Designing an antibody Fv against a bacterial YdeI/OmpD-associated protein

The antibody covered a largely helical surface of a bacterial YdeI/OmpD-associated family protein, where small and hydrophobic side chains lay among polar and charged ones. All structures and binding effects here are model predictions, and experiments might show otherwise.

Target: MVGSIVTVKANGRWDAAYESQKSATIPPDLAAALEQHEQAKQAFSQLDKTAQYAVFLPLLKATTAKSRTTQLQKAIAKLEAVR

Starting antibody: VH: QVQLQESGAELVRPGASVKLSCKASGYTNKFDTLNWVKQRPGQGLEWIGNIFSILDMINYNQKFKDKATLTVDKSSNTAYIQLSSPTSEDSAVYYCTRGSKDDFYWGQGTTLTVSA VL: DIQLTQSPALMSASPGEKVTMTCSASSSSYFYYWYQQKPRSSPKPWIYLTSDLQSGVPARFSGSGSGTSYSLTISSMEAEDAATYYCQQTYELLATFGGGTKLELK

Structure prediction before any mutation:
Amino acid sequence: MVGSIVTVKANGRWDAAYESQKSATIPPDLAAALEQHEQAKQAFSQLDKTAQYAVFLPLLKATTAKSRTTQLQKAIAKLEAVR
Amino acid sequence: QVQLQESGAELVRPGASVKLSCKASGYTNKFDTLNWVKQRPGQGLEWIGNIFSILDMINYNQKFKDKATLTVDKSSNTAYIQLSSPTSEDSAVYYCTRGSKDDFYWGQGTTLTVSA
Amino acid sequence: DIQLTQSPALMSASPGEKVTMTCSASSSSYFYYWYQQKPRSSPKPWIYLTSDLQSGVPARFSGSGSGTSYSLTISSMEAEDAATYYCQQTYELLATFGGGTKLELK
Repeated sequence: MVGSIVTVKANGRWDAAYESQKSATIPPDLAAALEQHEQAKQAFSQLDKTAQYAVFLPLLKATTAKSRTTQLQKAIAKLEAVR
Repeated sequence: QVQLQESGAELVRPGASVKLSCKASGYTNKFDTLNWVKQRPGQGLEWIGNIFSILDMINYNQKFKDKATLTVDKSSNTAYIQLSSPTSEDSAVYYCTRGSKDDFYWGQGTTLTVSA
Repeated sequence: DIQLTQSPALMSASPGEKVTMTCSASSSSYFYYWYQQKPRSSPKPWIYLTSDLQSGVPARFSGSGSGTSYSLTISSMEAEDAATYYCQQTYELLATFGGGTKLELK
């Protein structure tokens, strides 16, 4: 028996929603970056689910690796700008 | 305890711009999501838009895009909704909501009446 | 735009009866919520993320659903449960409410 691995598609729709809304997966590159930025990780965990989605939606819409890296850096910066 | 203090009931003439406020007291949270919700007498709830405070991002229901302007003054912890060119269709109770994670607070609502 | 259709629009139940109301979405969405509203009062968050009860919500309430079909159930009606219930969905940062189900005490 093989469980389905579901990812967020390019249109921003989360196929993982059929499993559980609580277990919806953030993009792996954001997850890895959050592990390296404790302040950003803590801020992210305090957001509601829709606000979390708003943080990573620009990553999902990026069409190049360079633009995705830029959006990832911007997401971390916004989370760390807690002033 | 957490309280949302909304502006009082308003009676306005058609065309006169109106700005409603929602101030949070006993609580500040930069992680808040703010929402505005409209309810006409005897009718259901309509979502107007939200603000994701940490992102300074505002999103609108397309129906309200040319009617409502949402703003926040972080120094006073006050959210605003401004309604342009009000008509009788804008007569309603306007609710604000604020919160983060799964803890959201609803204001008591502000009644707006637009005279004929 | 994801439209939410709540059924029935109006229903009655006697104390002790099981109550089930539904919320049907025009297409799948990310997050579903329920709100309780009594006359002359603001809506109260009731159920979040389909099935999680807000603090203070009696255990007789439950939420369930998947795909486009969601429901709120009261295992045993009590007089205080008479209210209008709204479902809400959120998809790509935008939200919509259902039209509501008015639950009256019979």

Numbering is sequential along each chain, and binder residues are marked VH or VL. At the start, VH covered the target around Leu47, Asp48 and Ala54, while VL reached Trp14, Gln21 and Tyr53. Each design was made from the best so far, called the baseline.

1. The variant with VH Thr33Asn and VL Tyr30Phe underperformed the baseline in predicted binding. VH Asn33 kept a hydrogen bond to target Asp48. VL Phe30, lacking the hydroxyl, lost tyrosine's hydrogen bonds to target Gln21 and Tyr53 and its packing against Trp14 and Tyr53. VH Ile54 also left target Leu47, so the cause was uncertain. Neither swap was kept.

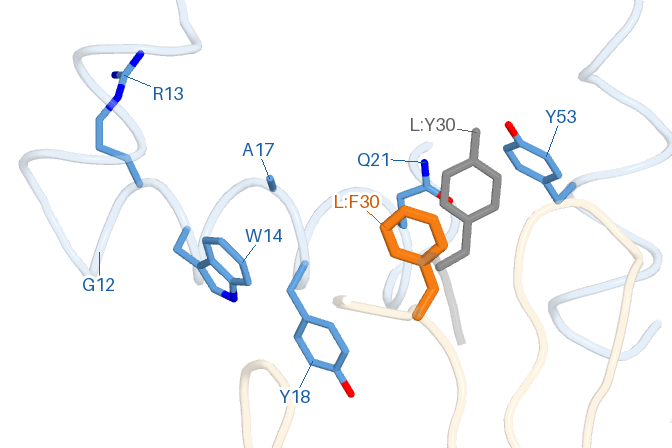
VL Tyr30Phe, with the old side chain in gray, the new in orange, and target residues including Trp14, Gln21 and Tyr53 in blue. Only one of the repeated predictions is pictured each time, with dashes for its possible hydrogen bonds; only those that persist from model to model count as bonds in the text.

2. With VL Tyr30Trp and VL Tyr32Leu, the predicted interaction was severely undermined. No reliable pose emerged, leaving no new contacts to explain it. VL Tyr30 had lain against target Trp14 and Tyr53, where a larger ring may have fitted poorly. VL Tyr32 had only grazed target Gln21, but might have supported its own loop.

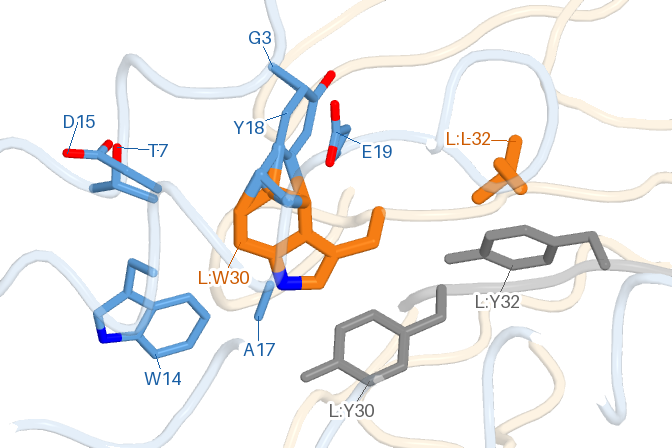
VL Tyr30Trp and VL Tyr32Leu, shown with target Trp14, Ala17 and Tyr18.

3. VH Phe31Tyr and VL Tyr30Asp probably left the binder holding the target more tightly, according to the prediction. VH Tyr31 retained the ring's packing against target Ala43, Gln46 and Leu47, while VL Asp30 merely brushed Gln21 in a shifted pose. The contacts did not explain the gain, but VL Tyr30 was evidently dispensable here. Both swaps entered the baseline.

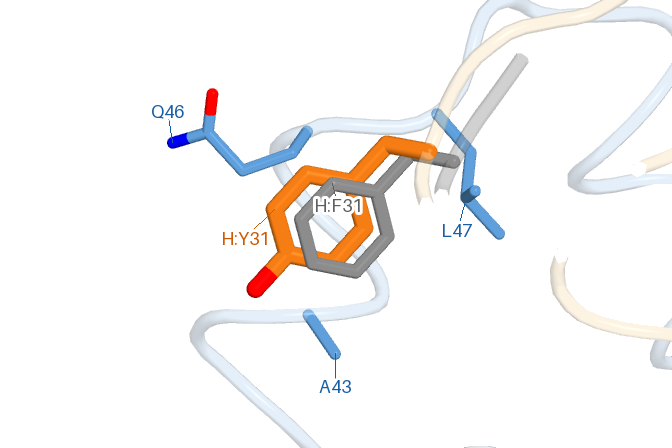
VH Phe31Tyr beside target Ala43, Gln46 and Leu47.

4. The variant with VH Thr33Ile and VH Gly99Ser was predicted to bind far less tightly than the baseline. VH Ile33 packed against target Thr50 but had no hydroxyl to hydrogen-bond with Asp48, and VH Ser99 lost glycine's light touch on that aspartate. Removing a polar partner from the carboxylate may have hurt, as may restricting a flexible glycine in CDR-H3.

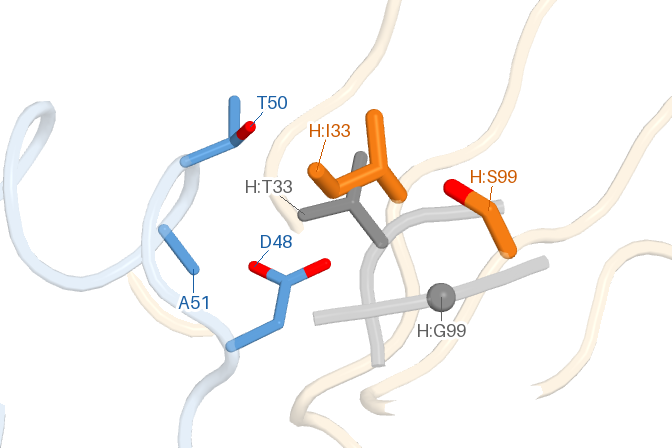
VH Thr33Ile and VH Gly99Ser near target Asp48, Thr50 and Ala51.

5. Under VH Ser100Glu and VL Glu92Gly, predicted affinity fell sharply. VH Ser100 had grazed target Gln46 and Asp48, and its replacement brought a negative charge near the aspartate, plausibly causing repulsion. VL Gly92 had no side chain to continue glutamate's packing against target Tyr53. Either change could have been costly.

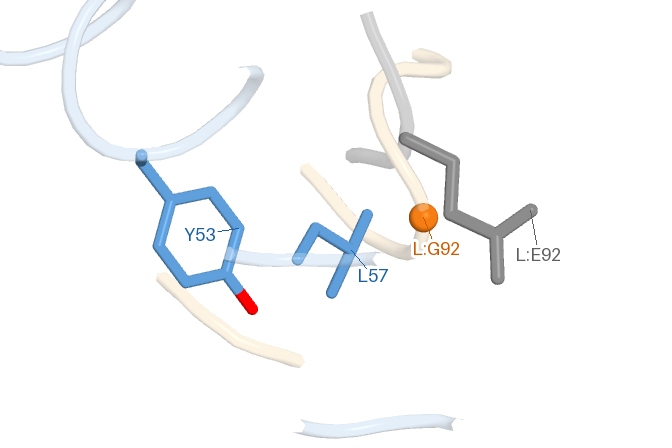
VL Glu92Gly with target Tyr53 and Leu57.

6. The variant carrying VH Phe52Ser and VH Lys101Ser fell short of the baseline in modelled binding. VH Phe52 had covered target Thr50, Ala51 and Ala54, whereas serine scarcely reached Ala51. Such small side chains offer a shallow surface that probably suits a broad ring. The second swap lost packing and a backbone hydrogen bond with target Gln46, so the effects could not be separated.

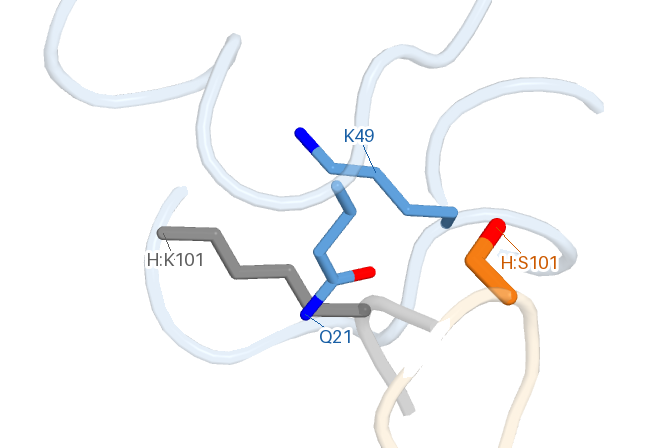
VH Lys101Ser near target Gln21 and Lys49, with the old binder laid onto the new pose.

7. With VH Ser100His and VL Asp52Asn, the predicted interaction was essentially undisturbed. VH His100 packed against target Gln46, showing that a larger, mostly uncharged residue could be accommodated. VL position 52 had no stable contact before or after, its original salt bridge to target Lys22 being already absent from the baseline. Neither swap was kept.

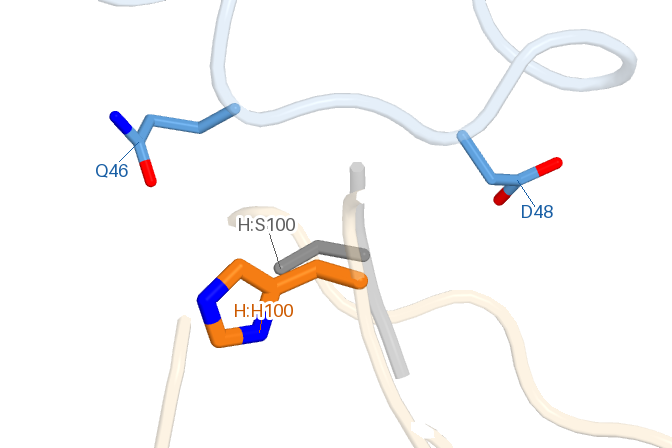
VH Ser100His beside target Gln46 and Asp48.

8. VH Leu55Pro and VL Asp30Ile probably left predicted binding about as tight as before. VH Pro55 met the same target residues as leucine, Ala54, Val55 and Lys78, suggesting that a compact nonpolar side chain sufficed. VL Ile30 gained packing against target Tyr53 and a backbone hydrogen bond to Gln21, while VH Ile54 lost contact with target Leu79. The baseline stood.

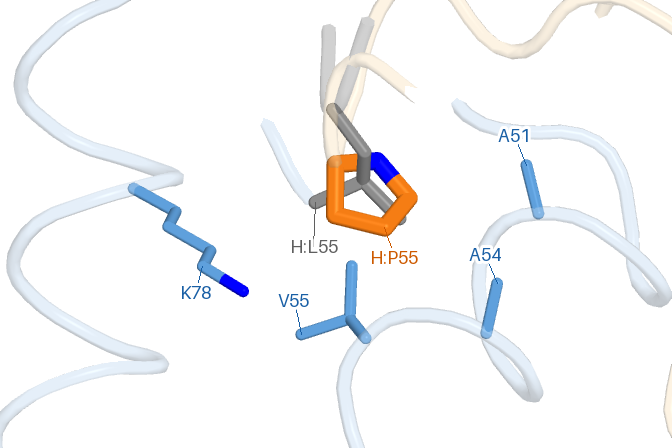
VH Leu55Pro against target Ala54, Val55 and Lys78.

9. The variant with VH Phe52Asp and VH Ile54Leu was predicted to bind much more weakly than the baseline, and yielded no dependable pose. VH Phe52 had covered target Thr50, Ala51 and Ala54, and VH Ile54 had packed against target Leu47 and Leu79. Placing a charge on that largely nonpolar patch seemed the likelier problem, although leucine's different branching could have contributed.

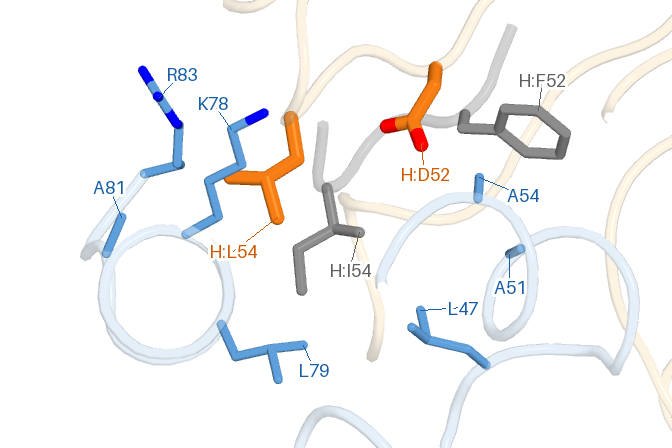
VH Phe52Asp and VH Ile54Leu, laid onto the earlier design's pose, near target Leu47, Ala51, Ala54 and Leu79.

10. Under VH Asp56Asn and VH Phe104Tyr, computed affinity held steady. VH position 56 made no lasting contact in either form. VH Tyr104 preserved the ring's packing against target Asp48 and added a hydrogen bond to it. That brought no net gain, perhaps because an exposed hydrogen bond largely replaces one with water. Neither swap was retained.

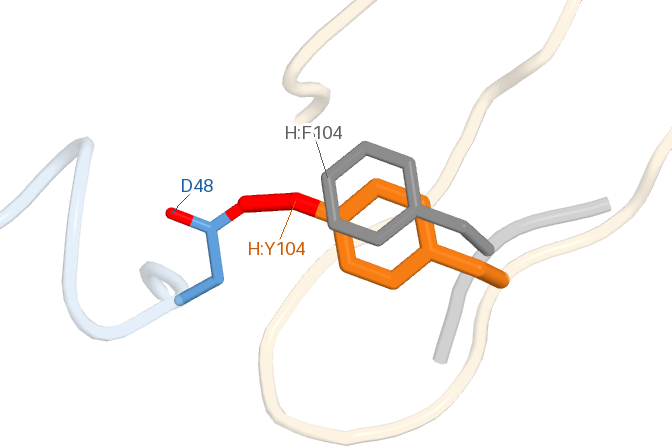
VH Phe104Tyr beside target Asp48.

11. The variant with VL Asp30Leu and VL Asp52His roughly paralleled the baseline in predicted binding. VL Leu30 packed against target Tyr53, where aspartate had only brushed Gln21, but VL Phe31 lost its packing on target Gln21. VL His52, like its predecessor, found no consistent partner. Both positions appeared fairly tolerant, and the baseline was unchanged.

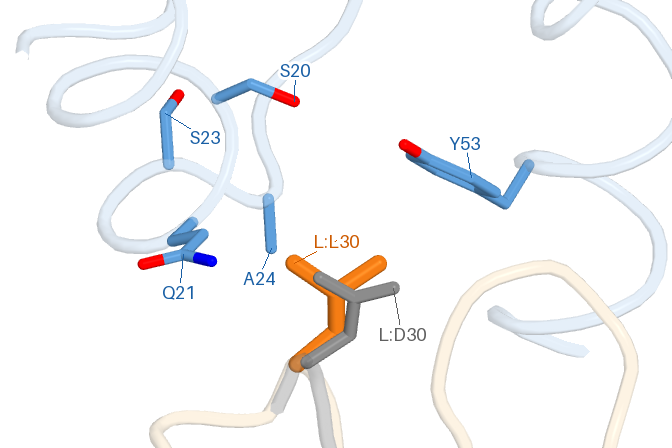
VL Asp30Leu near target Gln21 and Tyr53, with the old binder laid onto the new pose.

12. With VH Ile54Asn and VL Glu92Pro, the modelled interaction was greatly weakened. VH Asn54 touched target Val82 instead of Leu47 and Leu79, and a polar amide is probably a poor partner for those leucines. VL Pro92 still packed against target Tyr53, but may have strained CDR-L3. New contacts from VH Lys30 and VH Tyr31 to target Val82 did not compensate.

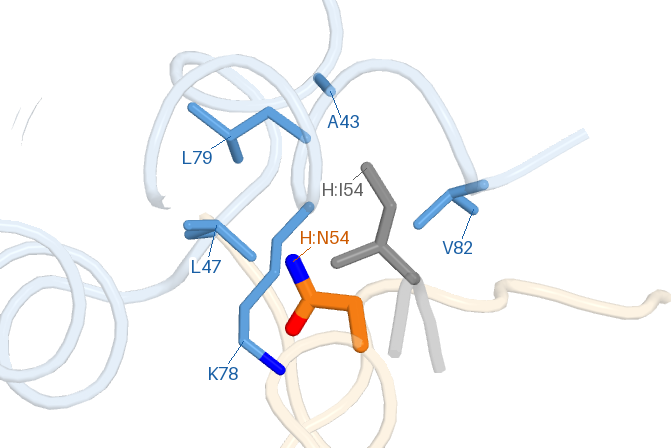
VH Ile54Asn with target Leu47, Leu79 and Val82.

13. VL Ser29Ala and VL Thr50Ser probably left the binder about as tightly bound in the prediction. VL position 29 had no stable contact either way, and VL Ser50 gave up only a glancing touch on target Gln21. The shifted pose brought several VH residues against target Val82 without overall benefit. These swaps were set aside.

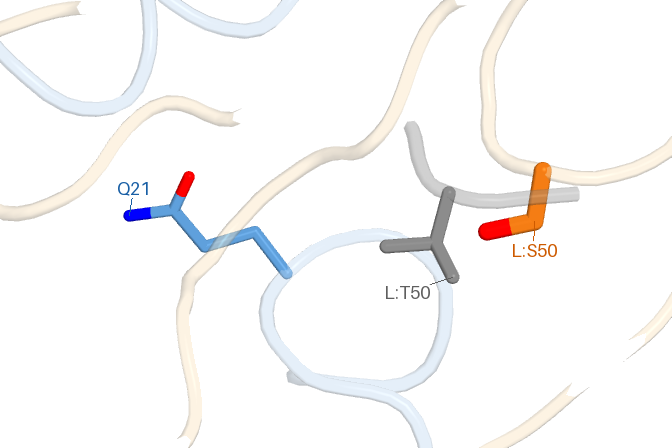
VL Thr50Ser near target Gln21.

14. The variant with VH Leu55Phe and VL Tyr32Ala was expected to bind far less tightly than the baseline. VH Phe55 kept target Val55 and Lys78 but lost Ala54, and VH Ile54 left target Leu79, suggesting that the ring was too bulky. VL Ala32 lost only a faint contact with target Gln21. Still, both designs replacing VL Tyr32 fared very poorly, hinting at a structural role.

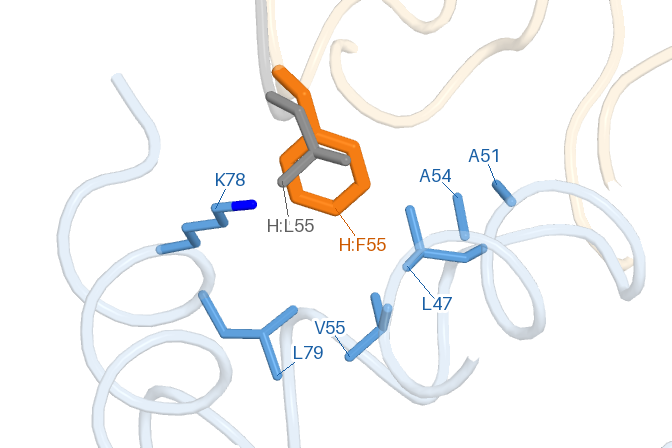
VH Leu55Phe among target Ala54, Val55, Lys78 and Leu79.

15. Under VH Lys30Ile and VH Lys101Asn, predicted affinity rose. VH Ile30 made a hydrophobic contact with target Val82, where lysine had just skimmed Ala81. VH Asn101 gave up the contacts with target Gln46 and only grazed Lys49. The binder adopted a different pose, in which VH Ser100 hydrogen-bonded to target Asp48 and Thr50. That rearrangement may explain the gain, though neither swap could be credited alone. Both joined the baseline.

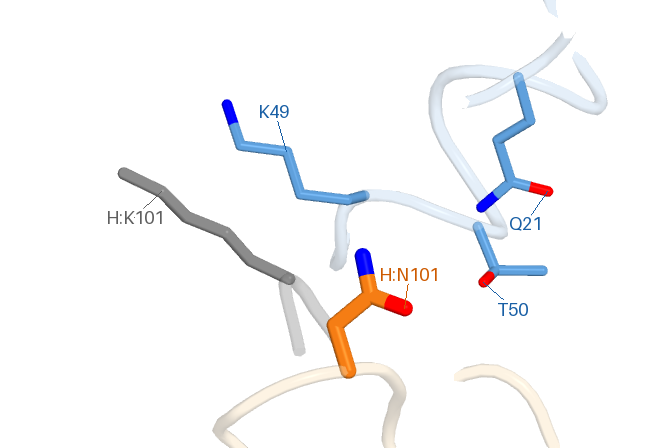
VH Lys101Asn near target Gln21, Lys49 and Thr50, with the old binder laid onto the new pose.

16. The variant with VH Gly99Ser and VH Ser100Glu fell far below the baseline in predicted binding. VH Ser99 gained a hydrogen bond to target Asp48, but VH Glu100 lost all of serine's bonding and packing with Asp48 and Thr50. VH Thr33 also lost its packing on target Thr50 and its backbone bond to Asp48. Charge repulsion and loop distortion were both plausible, since each swap had appeared in another strongly weakened design.

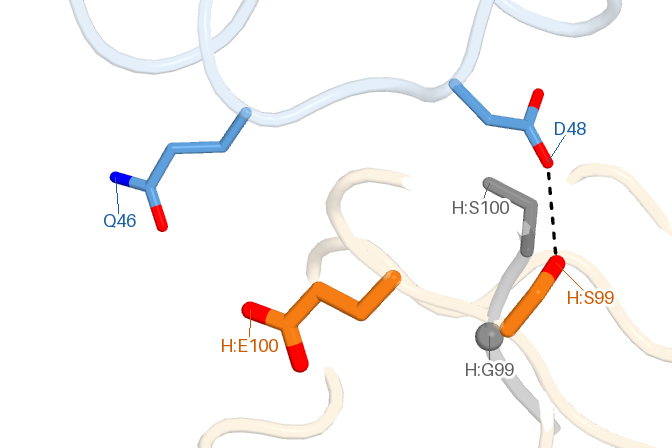
VH Gly99Ser and VH Ser100Glu near target Gln46 and Asp48, with the old binder laid onto the new pose.

Design 15 was the best overall, carrying VH Lys30Ile, VH Phe31Tyr, VH Lys101Asn and VL Tyr30Asp. It was predicted to bind better than the starting antibody, with moderate confidence in its interface.

Final antibody: VH: QVQLQESGAELVRPGASVKLSCKASGYTNIYDTLNWVKQRPGQGLEWIGNIFSILDMINYNQKFKDKATLTVDKSSNTAYIQLSSPTSEDSAVYYCTRGSNDDFYWGQGTTLTVSA VL: DIQLTQSPALMSASPGEKVTMTCSASSSSDFYYWYQQKPRSSPKPWIYLTSDLQSGVPARFSGSGSGTSYSLTISSMEAEDAATYYCQQTYELLATFGGGTKLELK

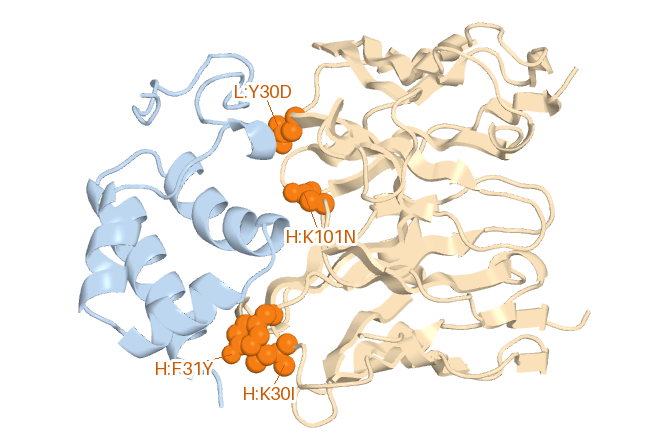
The final complex, with the target pale blue, the binder pale orange and side chains differing from the start as orange spheres.

The predictions favored an interface carried mainly by VH. Its nonpolar part used an aromatic ring at VH 31 against target Ala43, Gln46 and Leu47, phenylalanine at VH 52 over Thr50, Ala51 and Ala54, and aliphatic residues at VH 30, 54 and 55 against Val55, Lys78, Leu79 and Val82. The small hydroxyl side chains of VH Thr33 and VH Ser100 suited target Asp48 and Thr50. VL Leu93 covered target Tyr53, Ala54 and Leu57, while VH Asp56 and VL Glu92 formed salt bridges with target Lys78 and Lys61, respectively, although VH Asp56 had been replaceable in an earlier pose.

Because swaps came in pairs, the cautions are inferences. The predictions favored keeping VH Thr33, VH Gly99, VL Tyr32 and VL Glu92, and avoiding small polar residues at VH 52 and 54, a bulky ring at VH 55, and glutamate at VH 100 beside target Asp48.